# Nanobody mutants against a DUF2283 domain-containing protein

Target, a DUF2283 domain-containing protein from the Bacteroidota/Chlorobiota group: MKFNYDKETDALYINFIDEPGVDSFEMAPDYIVDVDATGRVLGLEVLNVKKKFNFDSIIFNSLPVKDVQFVGQPI

Starting nanobody (both chains numbered sequentially): QVQLVESGGGLVQAGGSLRLSCAASGSNVSISDAGWYRQAPGKQRELVAAITTSGTLYYADSVKGRFTLSRDNAKNTVYLQMNSLKPEDTAVYYCNVKAGLRYWGQGTQVTVSS

This is the structural model for those sequences.
């Protein structure tokens, strides 16, 4: 699972499955679902993220993740 | 709103080459992923080549080693270099681009004669 934040557009893309997409739809204002040819959800794009979420911390509760990496990001 | 303009299709003899282009235009366009699909008459649309948001490249087995997908982010343009073309490559080629929403091009005809 990858999280990609674009500072220029204030958009967060959460990629569940790294495969080619064919369609997208806005499931709610600022929430865009990306799908493949079979209708499988590949990811979720969230717009205007700083107005919606606090990014100062992320809390994992019982998430079965073995490794977390922060890549390509000078602060 | 994003508009896609496809170009570079046409008629070519087997063994020849074509380069397809898909240019995205509109306000604040930023392509996050892109691909090329094709559809022959009476057949379903199939994936030819794509680059995902993570930068992973996919090629259909039938085009591996012959087709190369590339993009120029400064021009918001996606390319498909098609070499060693075969008659079975004859189809309408569609680009698909994610720029917030997903967009399809109108299609460009590629015809490969023997």

Every structure and outcome here is a prediction, and none rests on measurement.

## 1. T56S/R102H

Q: The binder's Thr56 (CDR2) hydrogen-bonds to target Asp18. Its Arg102 (CDR3) lies along target Gly21–Asp23, makes a backbone hydrogen bond to Ser24 and salt-bridges Asp34. What does T56S/R102H do?

A: It comes out far behind the starting design in the prediction, with no reliable placement. Histidine is shorter and mostly neutral, so probably loses the salt bridge, though either mutation could be responsible.

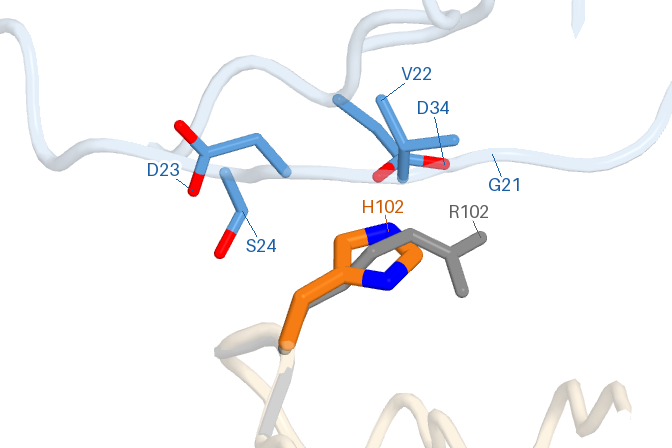
R102H overlaid on the earlier pose near target Gly21–Ser24 and Asp34, with the old side chain gray, the new orange and target residues blue. These views use one predicted model apiece and draw its polar contacts as dashes; some don't hold up in repeat predictions, and the text doesn't count them.

## 2. S54Y/R102K

Q: Ser54 (CDR2) touches target Lys2 and hydrogen-bonds to Asp18, while Arg102 pairs with target Asp34. How does S54Y/R102K fare?

A: The prediction puts it behind, its position uncertain. Lysine keeps the charge but lacks arginine's broad guanidinium group; alternatively, tyrosine may crowd CDR2.

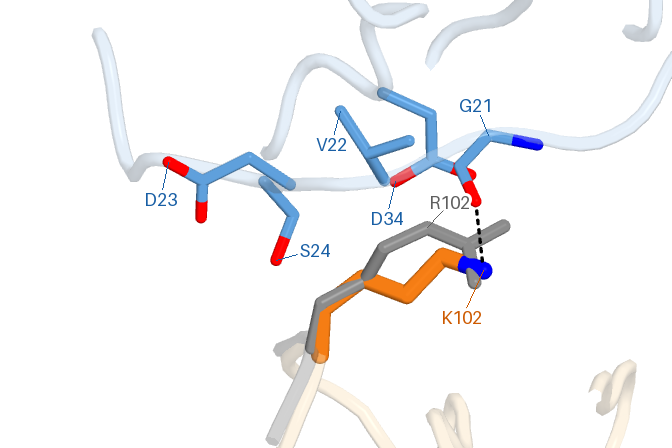
R102K with target Gly21–Ser24 and Asp34.

## 3. G100F

Q: Gly100 (CDR3) only grazes target Ile32 and Glu45. What comes of G100F?

A: It comes out level and is not kept. The ring meets target Thr9, Ala11, Glu45 and Leu47, but these added contacts bring no predicted gain.

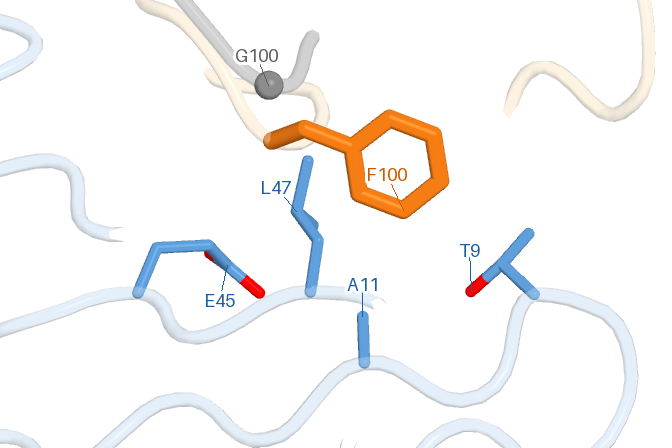
G100F with target Thr9, Ala11, Glu45 and Leu47.

## 4. K98N

Q: Lys98 (CDR3) rests against target Tyr13 and Asp34 and salt-bridges Glu45. What about K98N?

A: This mutant falls far behind, and no dependable complex is predicted. Asparagine likely lacks both the reach and the positive charge this acidic patch calls for.

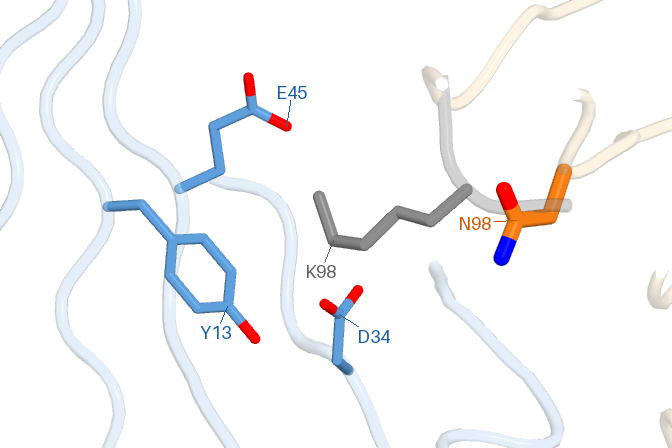
K98N with target Tyr13, Asp34 and Glu45.

## 5. T56P/Y58N/N96M

Q: Thr56 bonds to target Asp18, and Tyr58 (CDR2) bonds to that residue's backbone while covering Glu19 and Pro20. Asn96 (CDR3) hydrogen-bonds to the backbone of target Val22. How does T56P/Y58N/N96M compare?

A: It ends far behind, without a settled pose. A hydroxyl, a ring and an amide disappear together, so the blame cannot be apportioned.

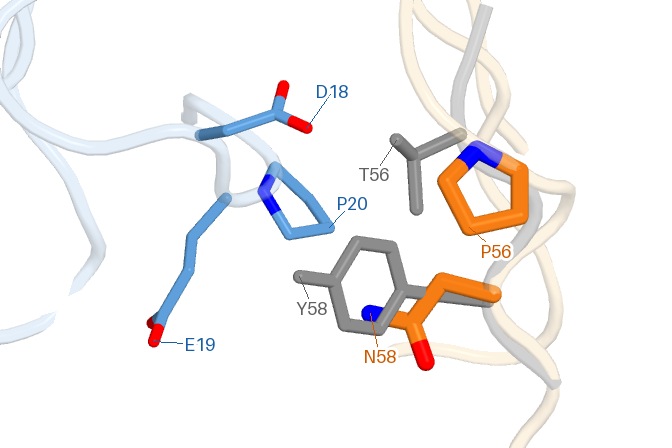
Y58N and T56P overlaid on the earlier pose by target Asp18–Pro20.

## 6. L101Y/R102V

Q: Leu101 (CDR3) contacts target Ile32, and neighboring Arg102 reaches target Asp34. Where does L101Y/R102V land?

A: Behind in the prediction, with its docking unresolved. Valine cannot form the salt bridge, a plausible cause, but the tyrosine's effect is not isolated.

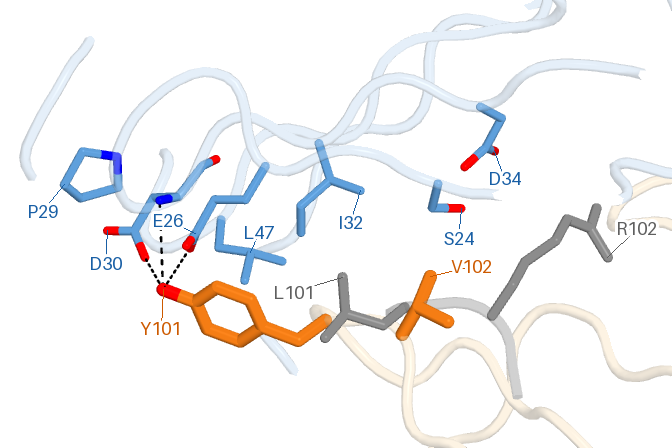
R102V and L101Y amid target residues including Ser24, Glu26, Ile32 and Asp34.

## 7. Y58L/R102D

Q: Tyr58 covers target Glu19 and Pro20, and Arg102 pairs with target Asp34. What follows from Y58L/R102D?

A: The mutant comes out far behind and cannot be placed confidently. Aspartate would face the acidic target Asp23 and Asp34, and losing the ring at 58 may add to the cost.

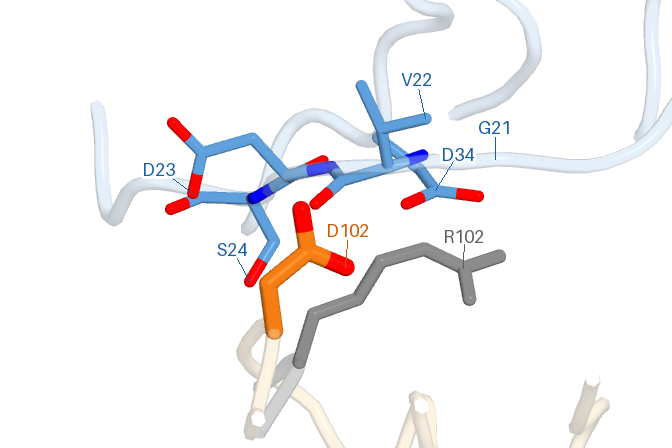
R102D overlaid on the earlier pose by target Gly21–Ser24 and Asp34.

## 8. Y58L/L101Q/R102P

Q: Tyr58, Leu101 and Arg102 contact target Pro20, Ile32 and Asp34 respectively. What does Y58L/L101Q/R102P do?

A: It too finishes far behind, with no trustworthy pose. Proline has neither a charge nor a backbone NH and may distort CDR3, though all three mutations are suspects.

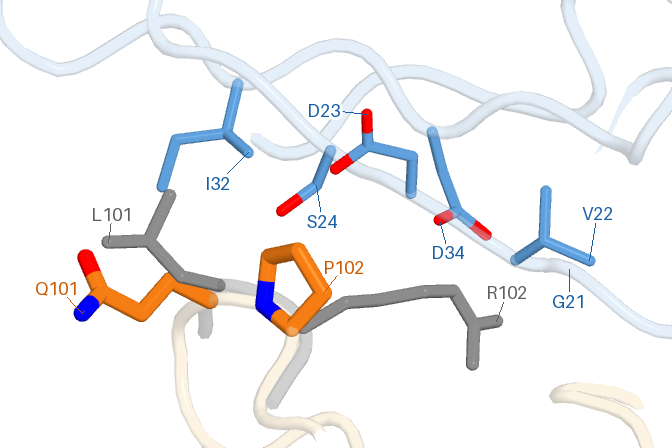
R102P and L101Q overlaid on the earlier pose by target Gly21–Ser24, Ile32 and Asp34.

## 9. D33E/L101Y

Q: Asp33 (CDR1) sits near the like-charged target Asp34, and Leu101 touches target Ile32. How does D33E/L101Y fare?

A: It comes out ahead in the prediction and becomes the current lead. Glu33, still near target Asp34, hydrogen-bonds to the Gly21 backbone. Tyr101 keeps target Ile32 and adds packing and a hydrogen bond with Glu26, which may suit a ring tipped with a hydroxyl. Elsewhere, binder Ser30 and Ser54 gain bonds to target Asp6 and Lys2, and Arg102 now also packs against Asp34. Neither mutation can take sole credit.

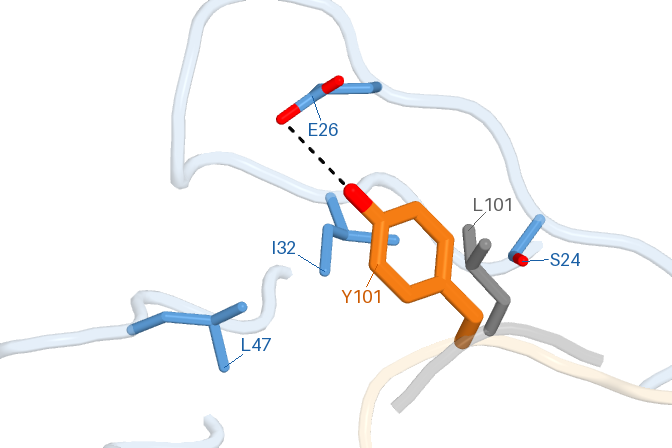
L101Y with target Ser24, Glu26, Ile32 and Leu47.

## 10. T53V/S54L

Q: In CDR2, Thr53 leans on target Tyr13, and Ser54 touches and hydrogen-bonds to target Lys2. What about T53V/S54L?

A: The result is level with the current lead, which stays. Val53 retains target Tyr13, Leu54 meets Lys2, Asn15 and Asp18, and binder Thr52 stops packing against Asp18. New nonpolar contact may simply offset lost hydrogen bonding.

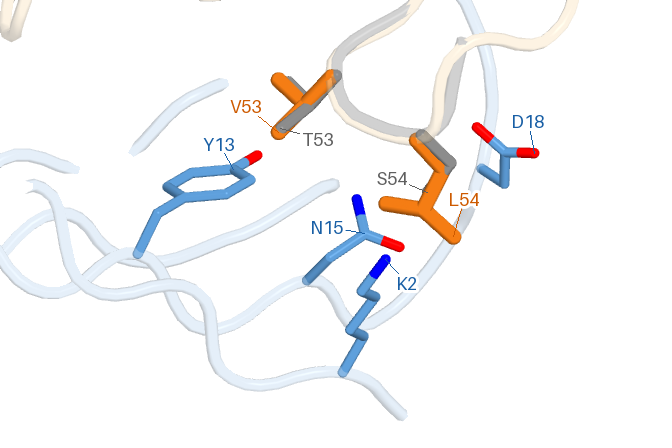
S54L and T53V with target Lys2, Tyr13, Asn15 and Asp18.

## 11. G100Q

Q: Gly100 still just brushes target Ile32 and Glu45. What does G100Q change?

A: The prediction puts it ahead, making it the current lead. Glutamine lies against target Glu45 and Leu47. A flexible polar chain may suit this partly charged surface better than phenylalanine, though that was tried in a different background.

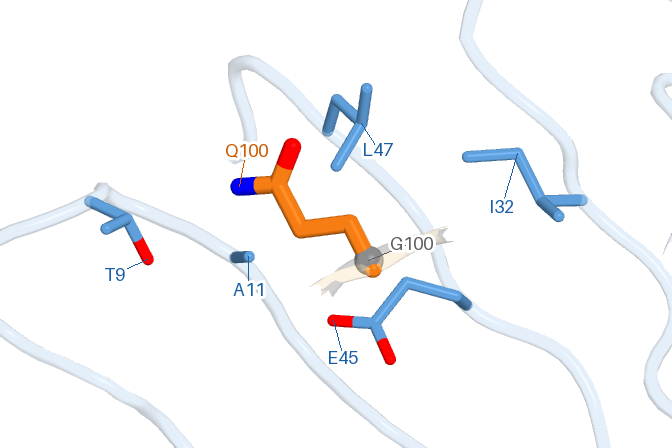
G100Q with target Thr9, Ala11, Ile32, Glu45 and Leu47.

## 12. V29L

Q: Val29 (CDR1) has no lasting contact with the target. How does V29L compare?

A: It comes out even and is dropped. Leucine makes no lasting contact either, which probably explains the tie.

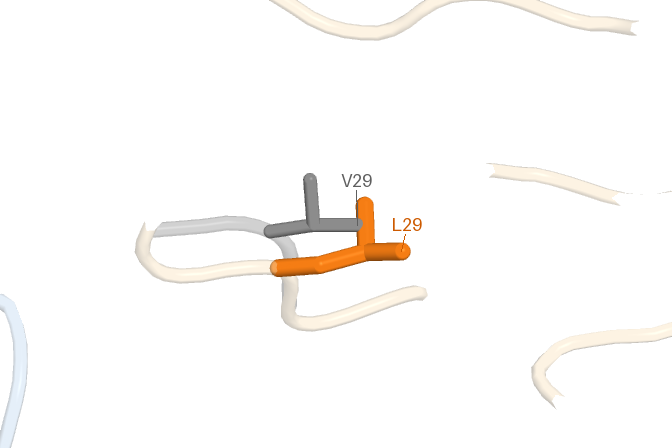
V29L, with no target residue near enough to draw.

## 13. T53S/Y58F/A99M

Q: Thr53 touches target Tyr13, Tyr58 bonds to the target's Asp18 backbone and covers Glu19 and Pro20, and Ala99 (CDR3) has no stable contact. Where does T53S/Y58F/A99M land?

A: Ahead in the prediction, and all three mutations join the current lead. Phe58 keeps the packing without the hydrogen bond, Ser53 only skims target Tyr13 and Asn15, and Met99 has no stable partner. Bonds from binder Glu33 to target Gly21 and from Ser54 to Asp18 also vanish. The contacts do not explain this gain.

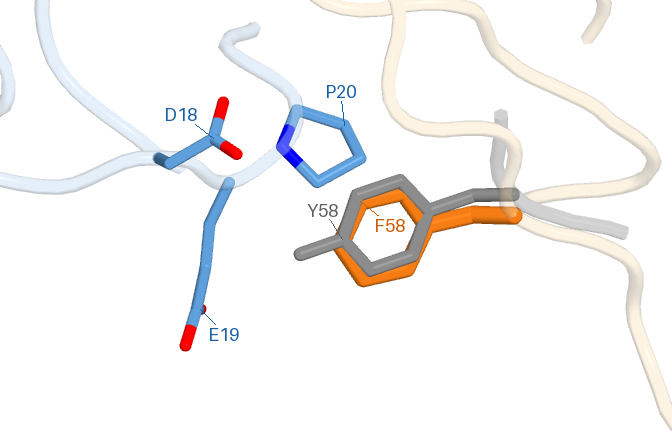
Y58F with target Asp18, Glu19 and Pro20.

## 14. N96V

Q: Asn96 hydrogen-bonds to the backbone of target Val22. What comes of N96V?

A: It drops far behind the current lead, with no convincing pose. Valine's side chain cannot hydrogen-bond, nor could methionine replace the amide in mutant 5, suggesting that this stretch of target backbone needs a polar partner.

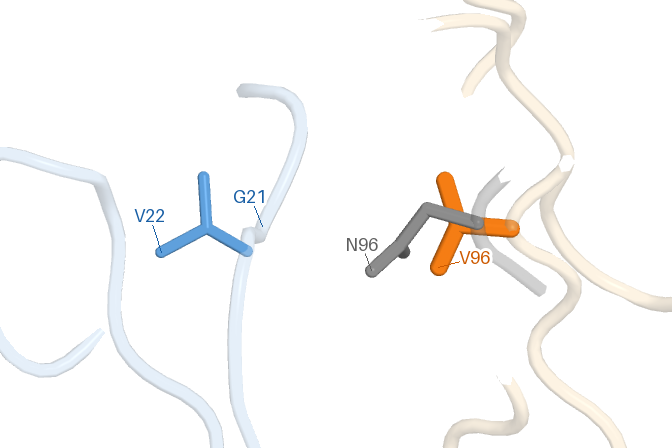
N96V with target Gly21 and Val22.

## 15. R102W

Q: Arg102 now spans target Gly21–Ser24, hydrogen-bonds to Gly21 and Ser24, and salt-bridges Asp34. How does R102W fare?

A: It comes out behind in the prediction. Tryptophan preserves the packing and the bond to target Ser24 but loses the Gly21 bond and the salt bridge. Binder Lys98 picks up target Asp34 and a bond to Tyr13, Asn96 switches from Val22 to Gly21, and framework Tyr37 loses its Gly21 bond. Bulk apparently replaces only part of arginine's role.

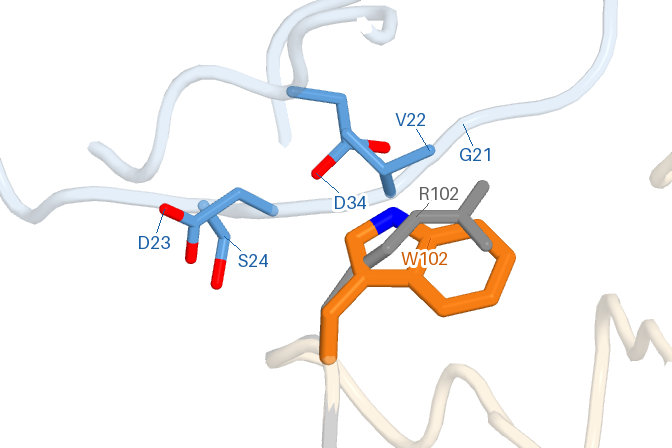
R102W with target Gly21–Ser24 and Asp34.

## 16. R102A

Q: Starting from those same Arg102 contacts, what does R102A do?

A: Alanine finishes far behind, its placement uncertain. It probably gives up both the salt bridge and the packing that tryptophan retained.

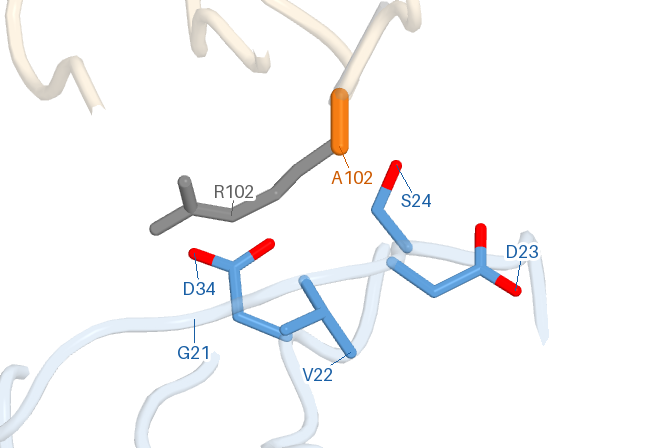
R102A with target Gly21–Ser24 and Asp34.

## 17. E33R/T52A

Q: Glu33 sits near target Asp34, and Thr52 (CDR2) hydrogen-bonds to target Asp18 while touching it and Glu19. How does E33R/T52A compare?

A: It comes out far behind, with no firm pose predicted. Arginine removes a like-charge pairing but may crowd Lys98 and Arg102, while alanine cannot keep threonine's hydroxyl bond. Either could be the cause.

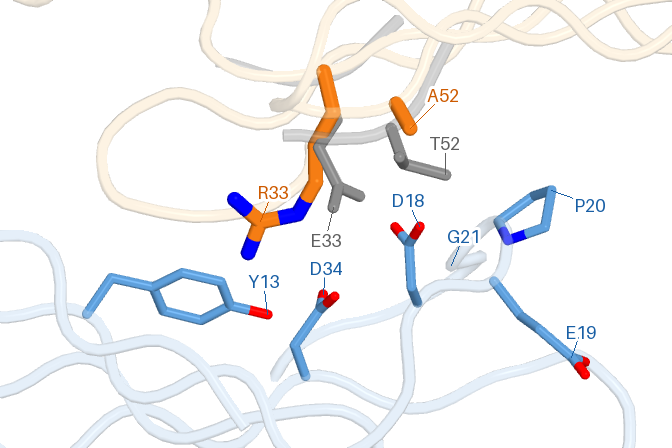
E33R and T52A overlaid on the earlier pose by target Tyr13, Asp18–Gly21 and Asp34.

## What the predictions favor

The best design is mutant 13, carrying D33E/T53S/Y58F/A99M/G100Q/L101Y. It comes out far ahead of the start, with a moderately confident predicted interface.

Final sequence: QVQLVESGGGLVQAGGSLRLSCAASGSNVSISEAGWYRQAPGKQRELVAAITSSGTLFYADSVKGRFTLSRDNAKNTVYLQMNSLKPEDTAVYYCNVKMQYRYWGQGTQVTVSS

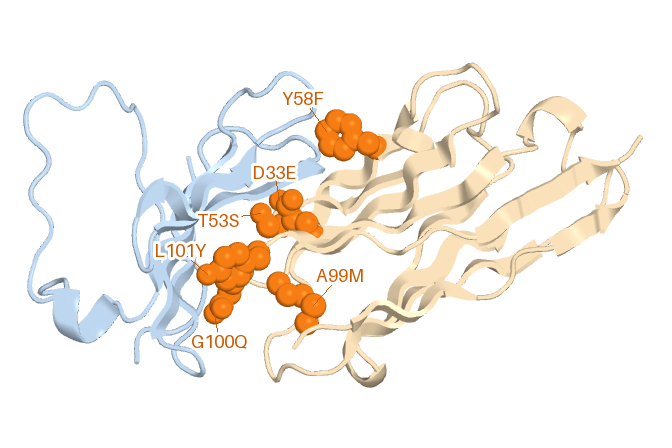
The final complex, with the target pale blue, the binder pale orange and mutated side chains as orange spheres.

The predictions favor long, positive side chains in CDR3: Lys98 for target Glu45 and Arg102 for target Asp34. They also favor hydrogen bonds to the target's Gly21–Val22 backbone, supplied by Asn96 and Arg102 together with the untested framework residues Tyr37 and Trp104.

Beside this core, Gln100 suits target Glu45 and Leu47, and Tyr101 bridges target Glu26 and Ile32. In CDR2, the best design keeps Thr52 and Thr56 bonded to target Asp18 and a ring at 58 over Glu19 and Pro20, though none of these was tested alone. The hydroxyl at 58 appears dispensable.

The predictions argue against replacing Arg102, swapping Lys98 for a short neutral residue or making position 96 nonpolar. Extra hydrophobic bulk at 29, 54 or 100 brings no predicted gain.